The target is a protein-tyrosine-phosphatase from Bacteroidales, an enzyme of the family that removes phosphate groups from tyrosines; the chain modelled here may be one domain of it. The binder is a nanobody, a single antibody domain that reaches its target mainly through three loops, CDR1 to CDR3. Both chains are numbered sequentially from their first residue.

Target sequence: MKRVVFVCTGNACRSPFAECVLRTLLEREGIQDVEVCSMGTLSWGQNPRDEVMTRVASEMGYRMTGETAPLNHRPLSAADRIIVFTRGHRDAVTRVLGYNYWDRIILFDQWAFGTDTEVEDPNFQSEAVYRRVARHIEEGCRRKLHEFR

Starting nanobody: EVQLVESGGGLVQPGGSLRLSCAASGRTAYLYSVAWFRQAPGQEREFVAGISFLDDSELYADSVRGRFTNSRDNSKNTLYLQMNSLRAEDTAVYYCAARRVYFGTVPEDPDDYNYWGQGTLVTVSS

Backbone model:
């Protein structure tokens, strides 16, 4: 069982969207034995997902479900891949796991596109920003789907 | 947006206890800090206690340290303030406030908070 964890700040926009996209794409390809989940660096959890991102996801053919969850050491330490959207997210995960797990943590844009860029936070911005971020994340997940075959 | 609703205020004798609640609803996934402030008649609003969700650090005003305790229930999106050993000078309207933008520590300045509740009155009187 390969385990992939996406991490953003609130676990309401970027990470749960990446989770539902990758999970859906894996299911459509019949790829089994891959577990996908997401977490947030804020310790405040069990909140609803972002309404705008949930609607955008639905329009794109994905279902964003569940509640926000803070970082949890056990599933993080068991992950084969921890995908973060900013360097701040990497720092927060490193604080939880220590430096021995550094090799498992990668920026989304580095993983998907080979670039050193960060994925912007759409929170409190226009719906156009939400859609741009969503399309970017979807494209990245599609590009890397082959990694799991 | 975020709505904050305080409850639990009331009349209590000196040395008594009260537990205040701050229930948050709306876009609560984006809160970085939540804090309690209080305002007595003729006084400025003053910081009482707060917590950062970034690192779980807590801060207490010197006047309440050791007597007041933060707690929370994430499943109810609720912050609590347990107030023990109450004194007459604790009489005030207590407000819950929340901040949606990163700030490395718990802010003590009311102007650093984005959202405010309507307040709950605590009266400590013989």
């Amino acid at each position: 069982m390969k385990r992939v964890v996406f991490v953003c700040t609130g676990n309401a926009c970027r990470s749960p969207f990446a989770e539902c996209v990758l999970r859906t794409l894996l299911e459509r390809e019949g790829i089994q034995d891959v577990e996908v989940c997401s977490m947030g660096t804020l310790s405040w959890g069990q909140n609803p997902r972002d309404e705008v991102m949930t609607r955008v996801a639905s329009e794109m053919g994905y279902r964003m479900t569940g509640e926000t969850a803070p970082l949890n050491h056990r599933p993080l330490s068991a992950a084969d891949r921890i995908i973060v959207f900013t360097r701040g997210h990497r720092d927060a995960v490193t604080r939880v796991l220590g430096y021995n797990y550094w090799d498992r943590i990668i920026l989304f844009d580095q993983w998907a596109f080979g670039t050193d860029t960060e994925v912007e936070d759409p929170n409190f911005q226009s719906e156009a920003v939400y859609r741009r971020v969503a399309r970017h994340i979807e494209e990245g997940c599609r590009r890397k789907l082959h990694e799991f075959r | 947006e975020v709505q904050l609703v305080e409850s639990g205020g009331g009349l209590v004798q000196p040395g008594g206890s009260l537990r205040l609640s701050c229930a948050a609803s709306g876009r609560t996934a984006y809160l970085y800090s939540v804090a309690w402030f209080r305002q007595a008649p003729g006084q400025e609003r003053e910081f009482v206690a707060g917590i950062s969700f970034l690192d779980d650090s807590e801060l207490y005003a010197d006047s309440v340290r050791g007597r007041f305790t933060n707690s929370r229930d994430n499943s109810k999106n609720t912050l609590y303030l347990q107030m023990n050993s109450l004194r007459a000078e604790d009489t005030a309207v207590y407000y819950c406030a929340a901040r949606r933008v990163y700030f490395g520590t718990v802010p003590e300045d009311p102007d650093d908070y984005n959202y405010w509740g309507q307040g709950t009155l605590v009266t400590v009187s013989s």

The structures and binding effects described here are all predicted by computation; none has been measured.

How does the starting design sit? Its CDR1 and CDR2 cover a target loop running from T41 to D50, with W44 prominent in it. In CDR1, R27 forms a salt bridge with the target's D50, hydrogen-bonds to N123 and Y130, and lies against F124. T28 hydrogen-bonds to W44 through its backbone and also to N47, which A29 touches. Y30 reaches A12, C13, D50, N123 and F124, while Y32 rests on T9 and L42. In CDR2, F53 lies against W44 and pairs backbone to backbone with S43, to which D56 also hydrogen-bonds. The framework residues R72, N74, S75 and N77 add contacts along S43, W44 and Q46. From CDR3, R100 meets F124.

The first step makes two replacements in CDR2, F53→L and D55→T. Compared with the starting design, does this version have improved predicted binding? No, predicted binding declines, and the starting design remains the working design. F53 is the residue against W44, whereas D55 has no steady contact with the target. The model gives no reliable pose for the variant, so its new contacts can't be read. Leucine is greasy but lacks an aromatic ring, which may matter beside W44, though D55→T could also contribute.

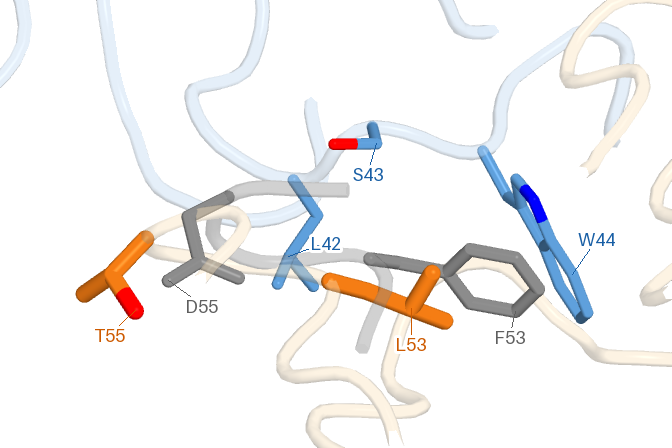
Close-up of F53→L and D55→T, with the old side chains gray, the new ones orange, and the target's L42, S43 and W44 blue. Dashes in these pictures mark polar contacts in a single prediction; the discussion ignores those that don't recur across predictions.

Tell me if L31→F in CDR1 with R100→H in CDR3 compromises predicted binding. It doesn't; it strengthens it, and this version becomes the working design. L31 has only a marginal contact with the target's L42, while F31 lies against W44. At position 100, histidine keeps arginine's contact with F124. The likeliest reason for the gain is the new aromatic contact at W44, but the two replacements are not tested apart.

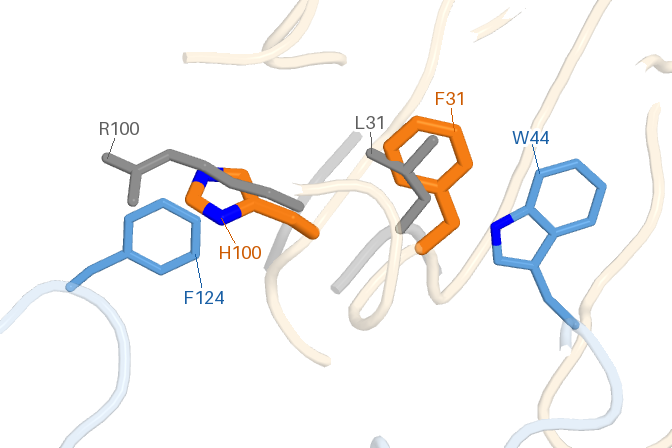
Close-up of L31→F and R100→H beside the target's W44 and F124.

Suppose the working design acquires T28→M in CDR1 and D56→S in CDR2: which way would binding move? Downward, and by a large margin, the prediction says; the working design stays. T28 holds W44 through its backbone and N47 by a further hydrogen bond, and D56 hydrogen-bonds to S43. No dependable pose emerges for the variant. Methionine can't hydrogen-bond through its side chain as threonine can, which may be part of the problem, but serine at 56 is still polar and the pair can't be untangled.

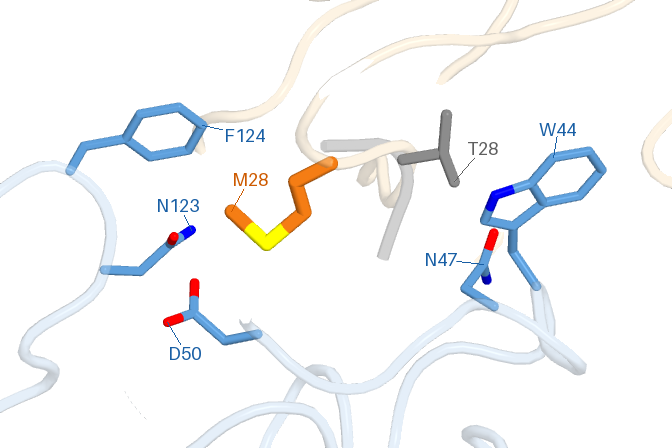
Close-up of T28→M, laid onto the earlier design's pose, with the target's W44, N47, D50, N123 and F124.

Does replacing R27→L in CDR1 and Y115→P in CDR3 sacrifice binding strength? Yes, a great deal of it is predicted to go, so the working design is unchanged. In the working design R27 lies against the target's F124, and Y115 only grazes that same residue. The variant's placement is too uncertain to show what replaces these contacts. Leucine removes a positive charge close to the target's acidic D50, a plausible cost, though proline at 115 may also do harm.

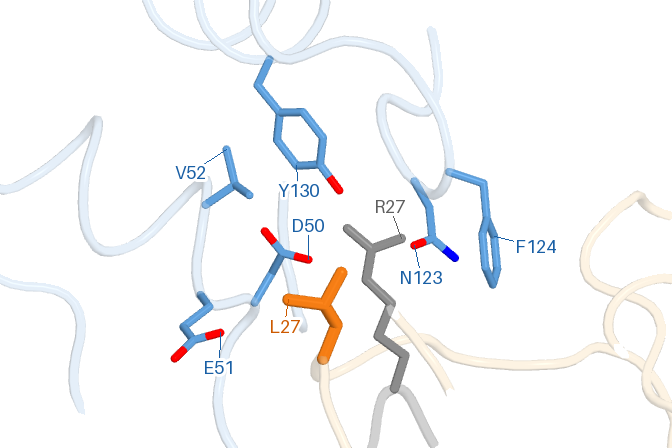
Close-up of R27→L near the target's D50, E51, V52, N123, F124 and Y130.

When A29→G and Y32→I are made together in CDR1, is predicted binding better than the working design's? No, it is worse, and the working design is kept. A29 sits against the target's N47; G29 makes only faint contact with G10, L42 and N47. Y32 touches both T9 and L42, whereas I32 keeps only L42. Nearby, Y30 gains F124 but loses T9 and G10. Both new side chains are smaller, so lost contact area is a reasonable inference, without a way to divide the blame.

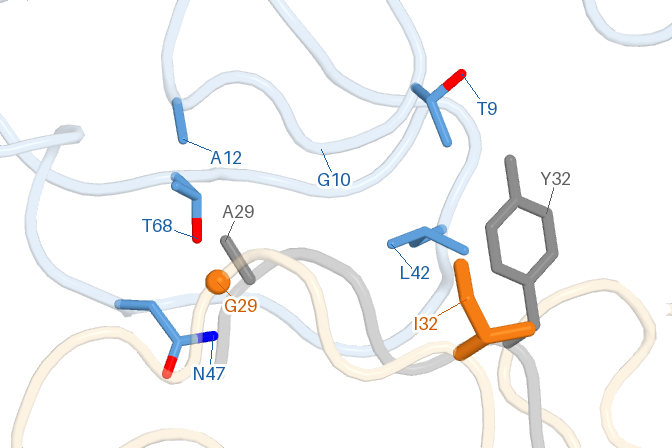
Close-up of A29→G and Y32→I with the target's T9, G10, A12, L42, N47 and T68.

Tell me whether R99→S and Y102→D, both in CDR3, compromise binding. No, predicted binding improves, and the pair is carried forward into the working design. Neither position has a steady contact with the target, before or after. Elsewhere, Y30 gains A12 and loses T9, while the side chain of R72 gains a hydrogen bond to the backbone of S43. These small shifts don't clearly explain the gain, and neither replacement can be given the credit alone.

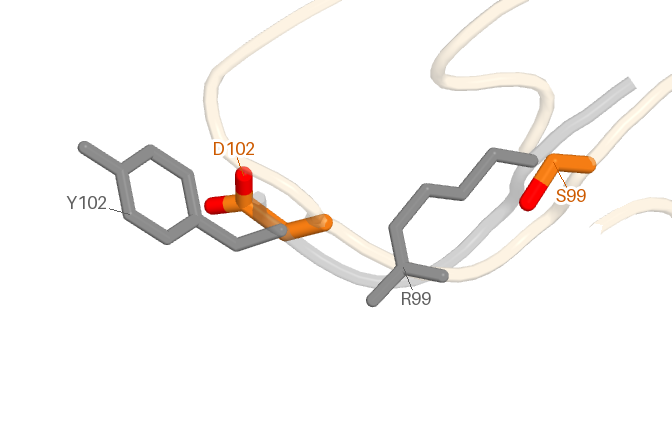
Close-up of R99→S and Y102→D, where no target residue is close enough to be drawn.

If the working design took on T28→R in CDR1 and D56→W in CDR2, in which direction would binding go? Sharply downward, by prediction, so the working design stands. The residues replaced are again the partner of W44 and N47 and the partner of S43. No trustworthy pose is available for the new version. Both incoming side chains are much larger than those they replace, so crowding is a possible cause, but the model can't show it or say which one matters more.

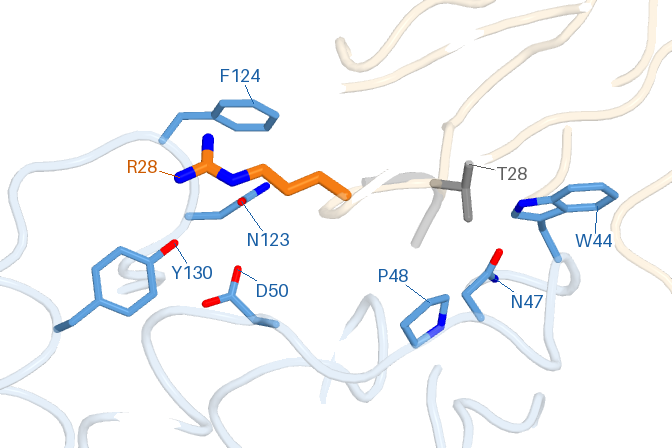
Close-up of T28→R, laid onto the earlier design's pose, with the target's W44, N47, P48, D50, N123, F124 and Y130.

Does the combination of L54→F in CDR2 and Y115→F in CDR3 cost binding strength? Yes, some strength is predicted to be lost, and the working design does not change. L54 rests on the target's L42, but F54 lies against R95 instead. F115 makes a fuller contact with F124 than Y115 does. Meanwhile, R27 loses its salt bridge with D50 and its hydrogen bond to Y130. Losing that charge pairing probably outweighs the added aromatic contact, though which replacement disturbs R27 is unclear.

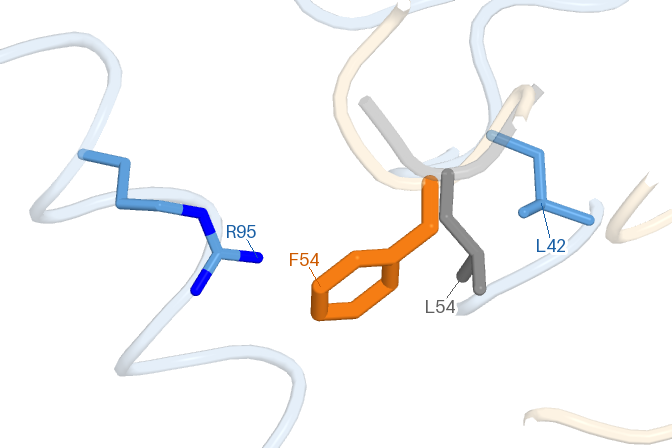
Close-up of L54→F with the target's L42 and R95.

Compare the working design with a version carrying R27→G and Y30→A, both in CDR1: has predicted binding improved? No, it falls steeply, and the working design is retained. R27's salt bridge with D50, its hydrogen bonds to N123 and Y130 and its contact with F124 all vanish, since G27 has no steady contact. Y30 touches A12, N123 and F124 and hydrogen-bonds to D50; A30 keeps only F124. T28 gains a hydrogen bond to W44, but R72 loses its bond to the backbone of S43. The loss of charge and side-chain bulk together offers a likely explanation.

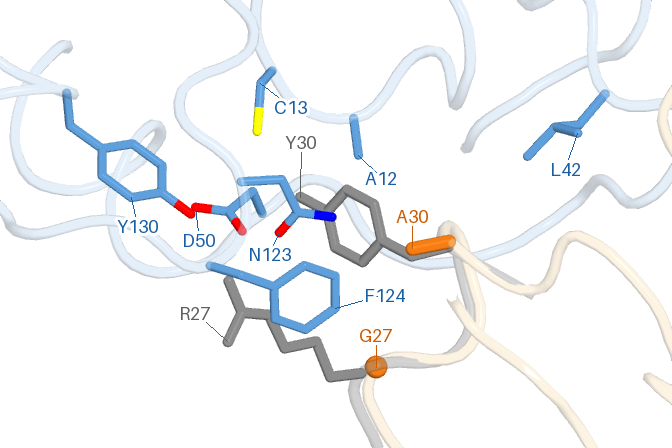
Close-up of Y30→A and R27→G with the target's A12, C13, L42, D50, N123, F124 and Y130.

The same two positions can be filled differently, with R27→K and Y30→V. Tell me if this compromises binding. It doesn't; predicted binding strengthens, and this becomes the working design. K27 keeps the salt bridge with the target's D50, the hydrogen bond to N123 and the contact with F124, giving up only Y130. V30 keeps F124 but loses A12, N123 and D50. Retaining the positive charge at 27 plausibly explains why this pair avoids the previous loss. Why it surpasses the arginine and tyrosine version is not evident from the contacts, which are fewer.

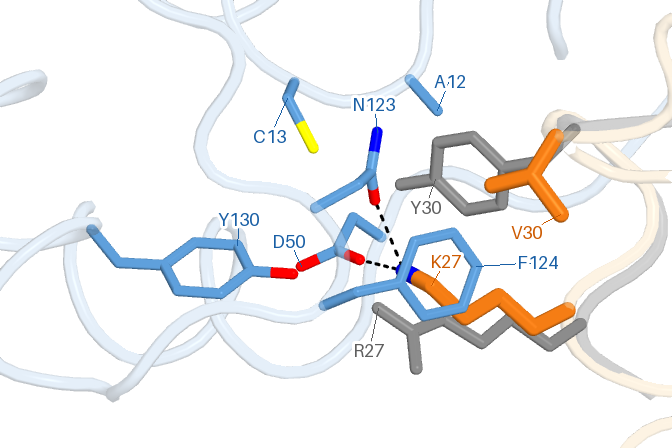
Close-up of R27→K and Y30→V with the target's A12, C13, D50, N123, F124 and Y130.

Now imagine the working design with F31→Y in CDR1 and F53→R in CDR2. Which way does binding shift? Strongly downward, according to the prediction, so neither replacement is kept. F31 lies against the target's W44; F53 touches L42 and W44 and pairs with the backbone of S43. The variant yields no pose firm enough to interpret. Y31 is still aromatic, whereas R53 brings a charge to a mostly greasy contact, so R53 is the likelier culprit, though this pair doesn't prove it.

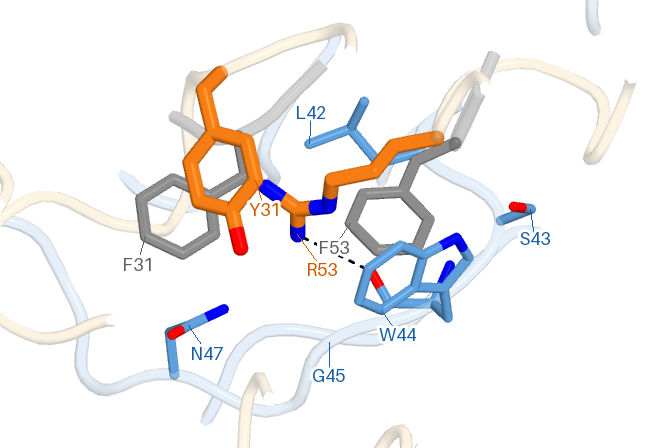
Close-up of F53→R and F31→Y with the target's L42, S43, W44, G45 and N47.

Would K27→T in CDR1 together with F53→Q in CDR2 sacrifice binding strength? Yes, heavily, by prediction, and the working design remains as it is. K27 supplies the salt bridge with the target's D50, and F53 the contacts with L42 and W44. The new contacts can't be judged, as the pose is unreliable. Threonine has no charge to offer D50, and glutamine replaces an aromatic ring with a polar chain; either change could hurt, and they are not separated.

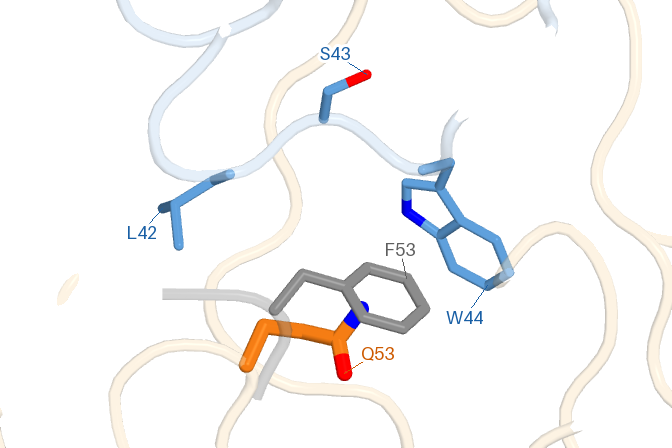
Close-up of F53→Q with the target's L42, S43 and W44.

Next come G26→F and Y32→M, both in CDR1. Set against the working design, does this version bind better? No, predicted binding drops severely, and the working design holds. G26 makes only slight contact with the target's P48, while Y32 rests on T9 and L42. The model can't place the variant with confidence. Phenylalanine is far bulkier than glycine, and methionine lacks tyrosine's ring, so both are suspects.

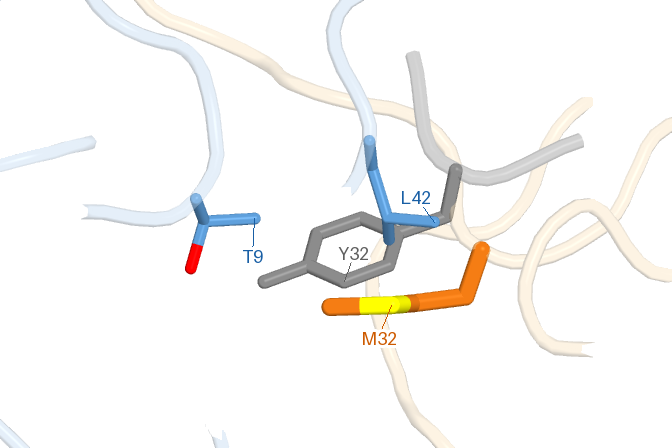
Close-up of Y32→M with the target's T9 and L42.

Tell me if the gentler-looking T28→S in CDR1 and F53→V in CDR2 compromise binding. Yes, the prediction has it badly compromised, and the working design is left alone. T28 bonds to the target's W44 and N47; F53 covers L42 and W44. Again there is no solid pose to compare. Serine keeps threonine's hydroxyl, but valine is smaller than phenylalanine and has no ring. That makes F53→V the more natural suspect, without clearing T28→S.

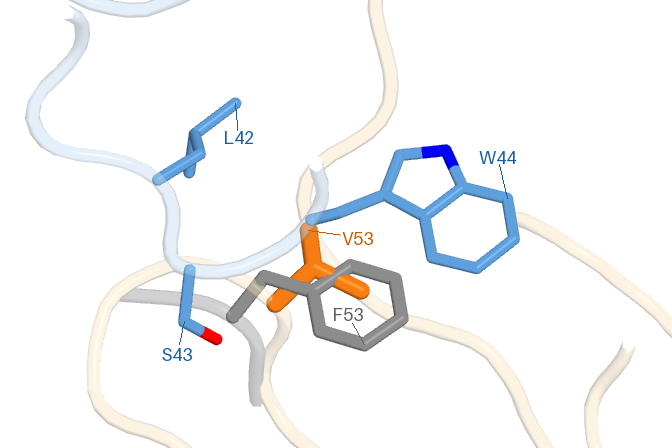
Close-up of F53→V, laid onto the earlier design's pose, with the target's L42, S43 and W44.

Finally, if the working design gained T28→D in CDR1 and L54→F in CDR2, where would binding head? Far downward, most likely, on the model's account, so the working design is unchanged. T28 is the hydrogen-bonding partner of the target's W44 and N47, and L54 rests on L42. The variant has no pose that can be relied on. Aspartate introduces a negative charge in the region of the target's D50, so repulsion is conceivable, but F54 may share the responsibility.

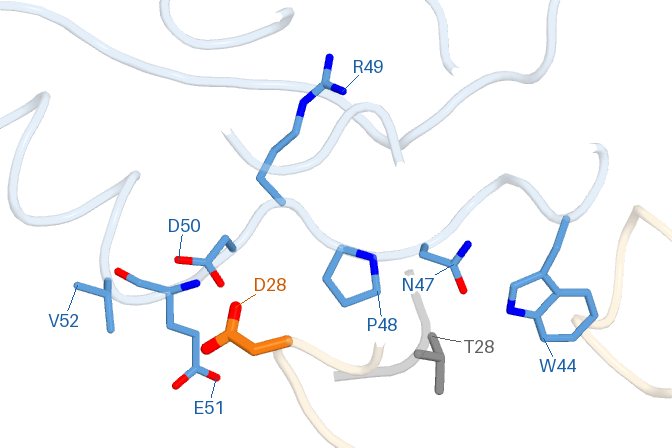
Close-up of T28→D, laid onto the earlier design's pose, with the target's W44, N47, P48, R49, D50, E51 and V52.

Which design is best overall? It is the version reached with R27→K and Y30→V, which also carries L31→F, R100→H, R99→S and Y102→D. Its predicted binding is far better than the starting design's, and its modelled interface is moderately confident.

Final nanobody: EVQLVESGGGLVQPGGSLRLSCAASGKTAVFYSVAWFRQAPGQEREFVAGISFLDDSELYADSVRGRFTNSRDNSKNTLYLQMNSLRAEDTAVYYCAASHVDFGTVPEDPDDYNYWGQGTLVTVSS

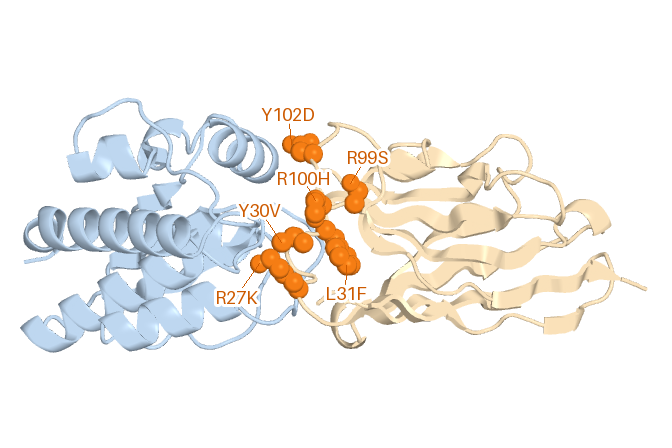
The whole final complex, with the target pale blue, the binder pale orange, and the side chains that differ from the start shown as orange spheres.

What, then, does this target want from a binder? The predictions favor a positive charge at position 27, facing the target's D50: arginine and lysine both serve, while every version with leucine, glycine or threonine there fares far worse, always alongside a second replacement. They favor phenylalanine at 53, against L42 and W44; leucine, arginine, glutamine and valine all accompany losses. Phenylalanine at 31 adds another aromatic contact with W44.

T28 is best left alone, since methionine, arginine, serine and aspartate all coincide with large losses, though never in isolation. Y32, beside T9 and L42, also looks worth keeping, as do L54 on L42, A29 near N47 and the small G26. D56 bonds to S43, and both versions that replace it do far worse, each with T28 changed too. Position 30 is more tolerant: valine suits it when 27 stays charged. At 100, histidine maintains the contact with F124. The framework residues R72, N74, S75 and N77 support the same target loop, but none is varied here, so their importance remains untested.

The things to avoid, then, are removing the charge at 27, giving up the aromatic ring at 53, and disturbing T28. Because every step changes two residues, these remain predicted tendencies, and single replacements would be the clearest way to test them.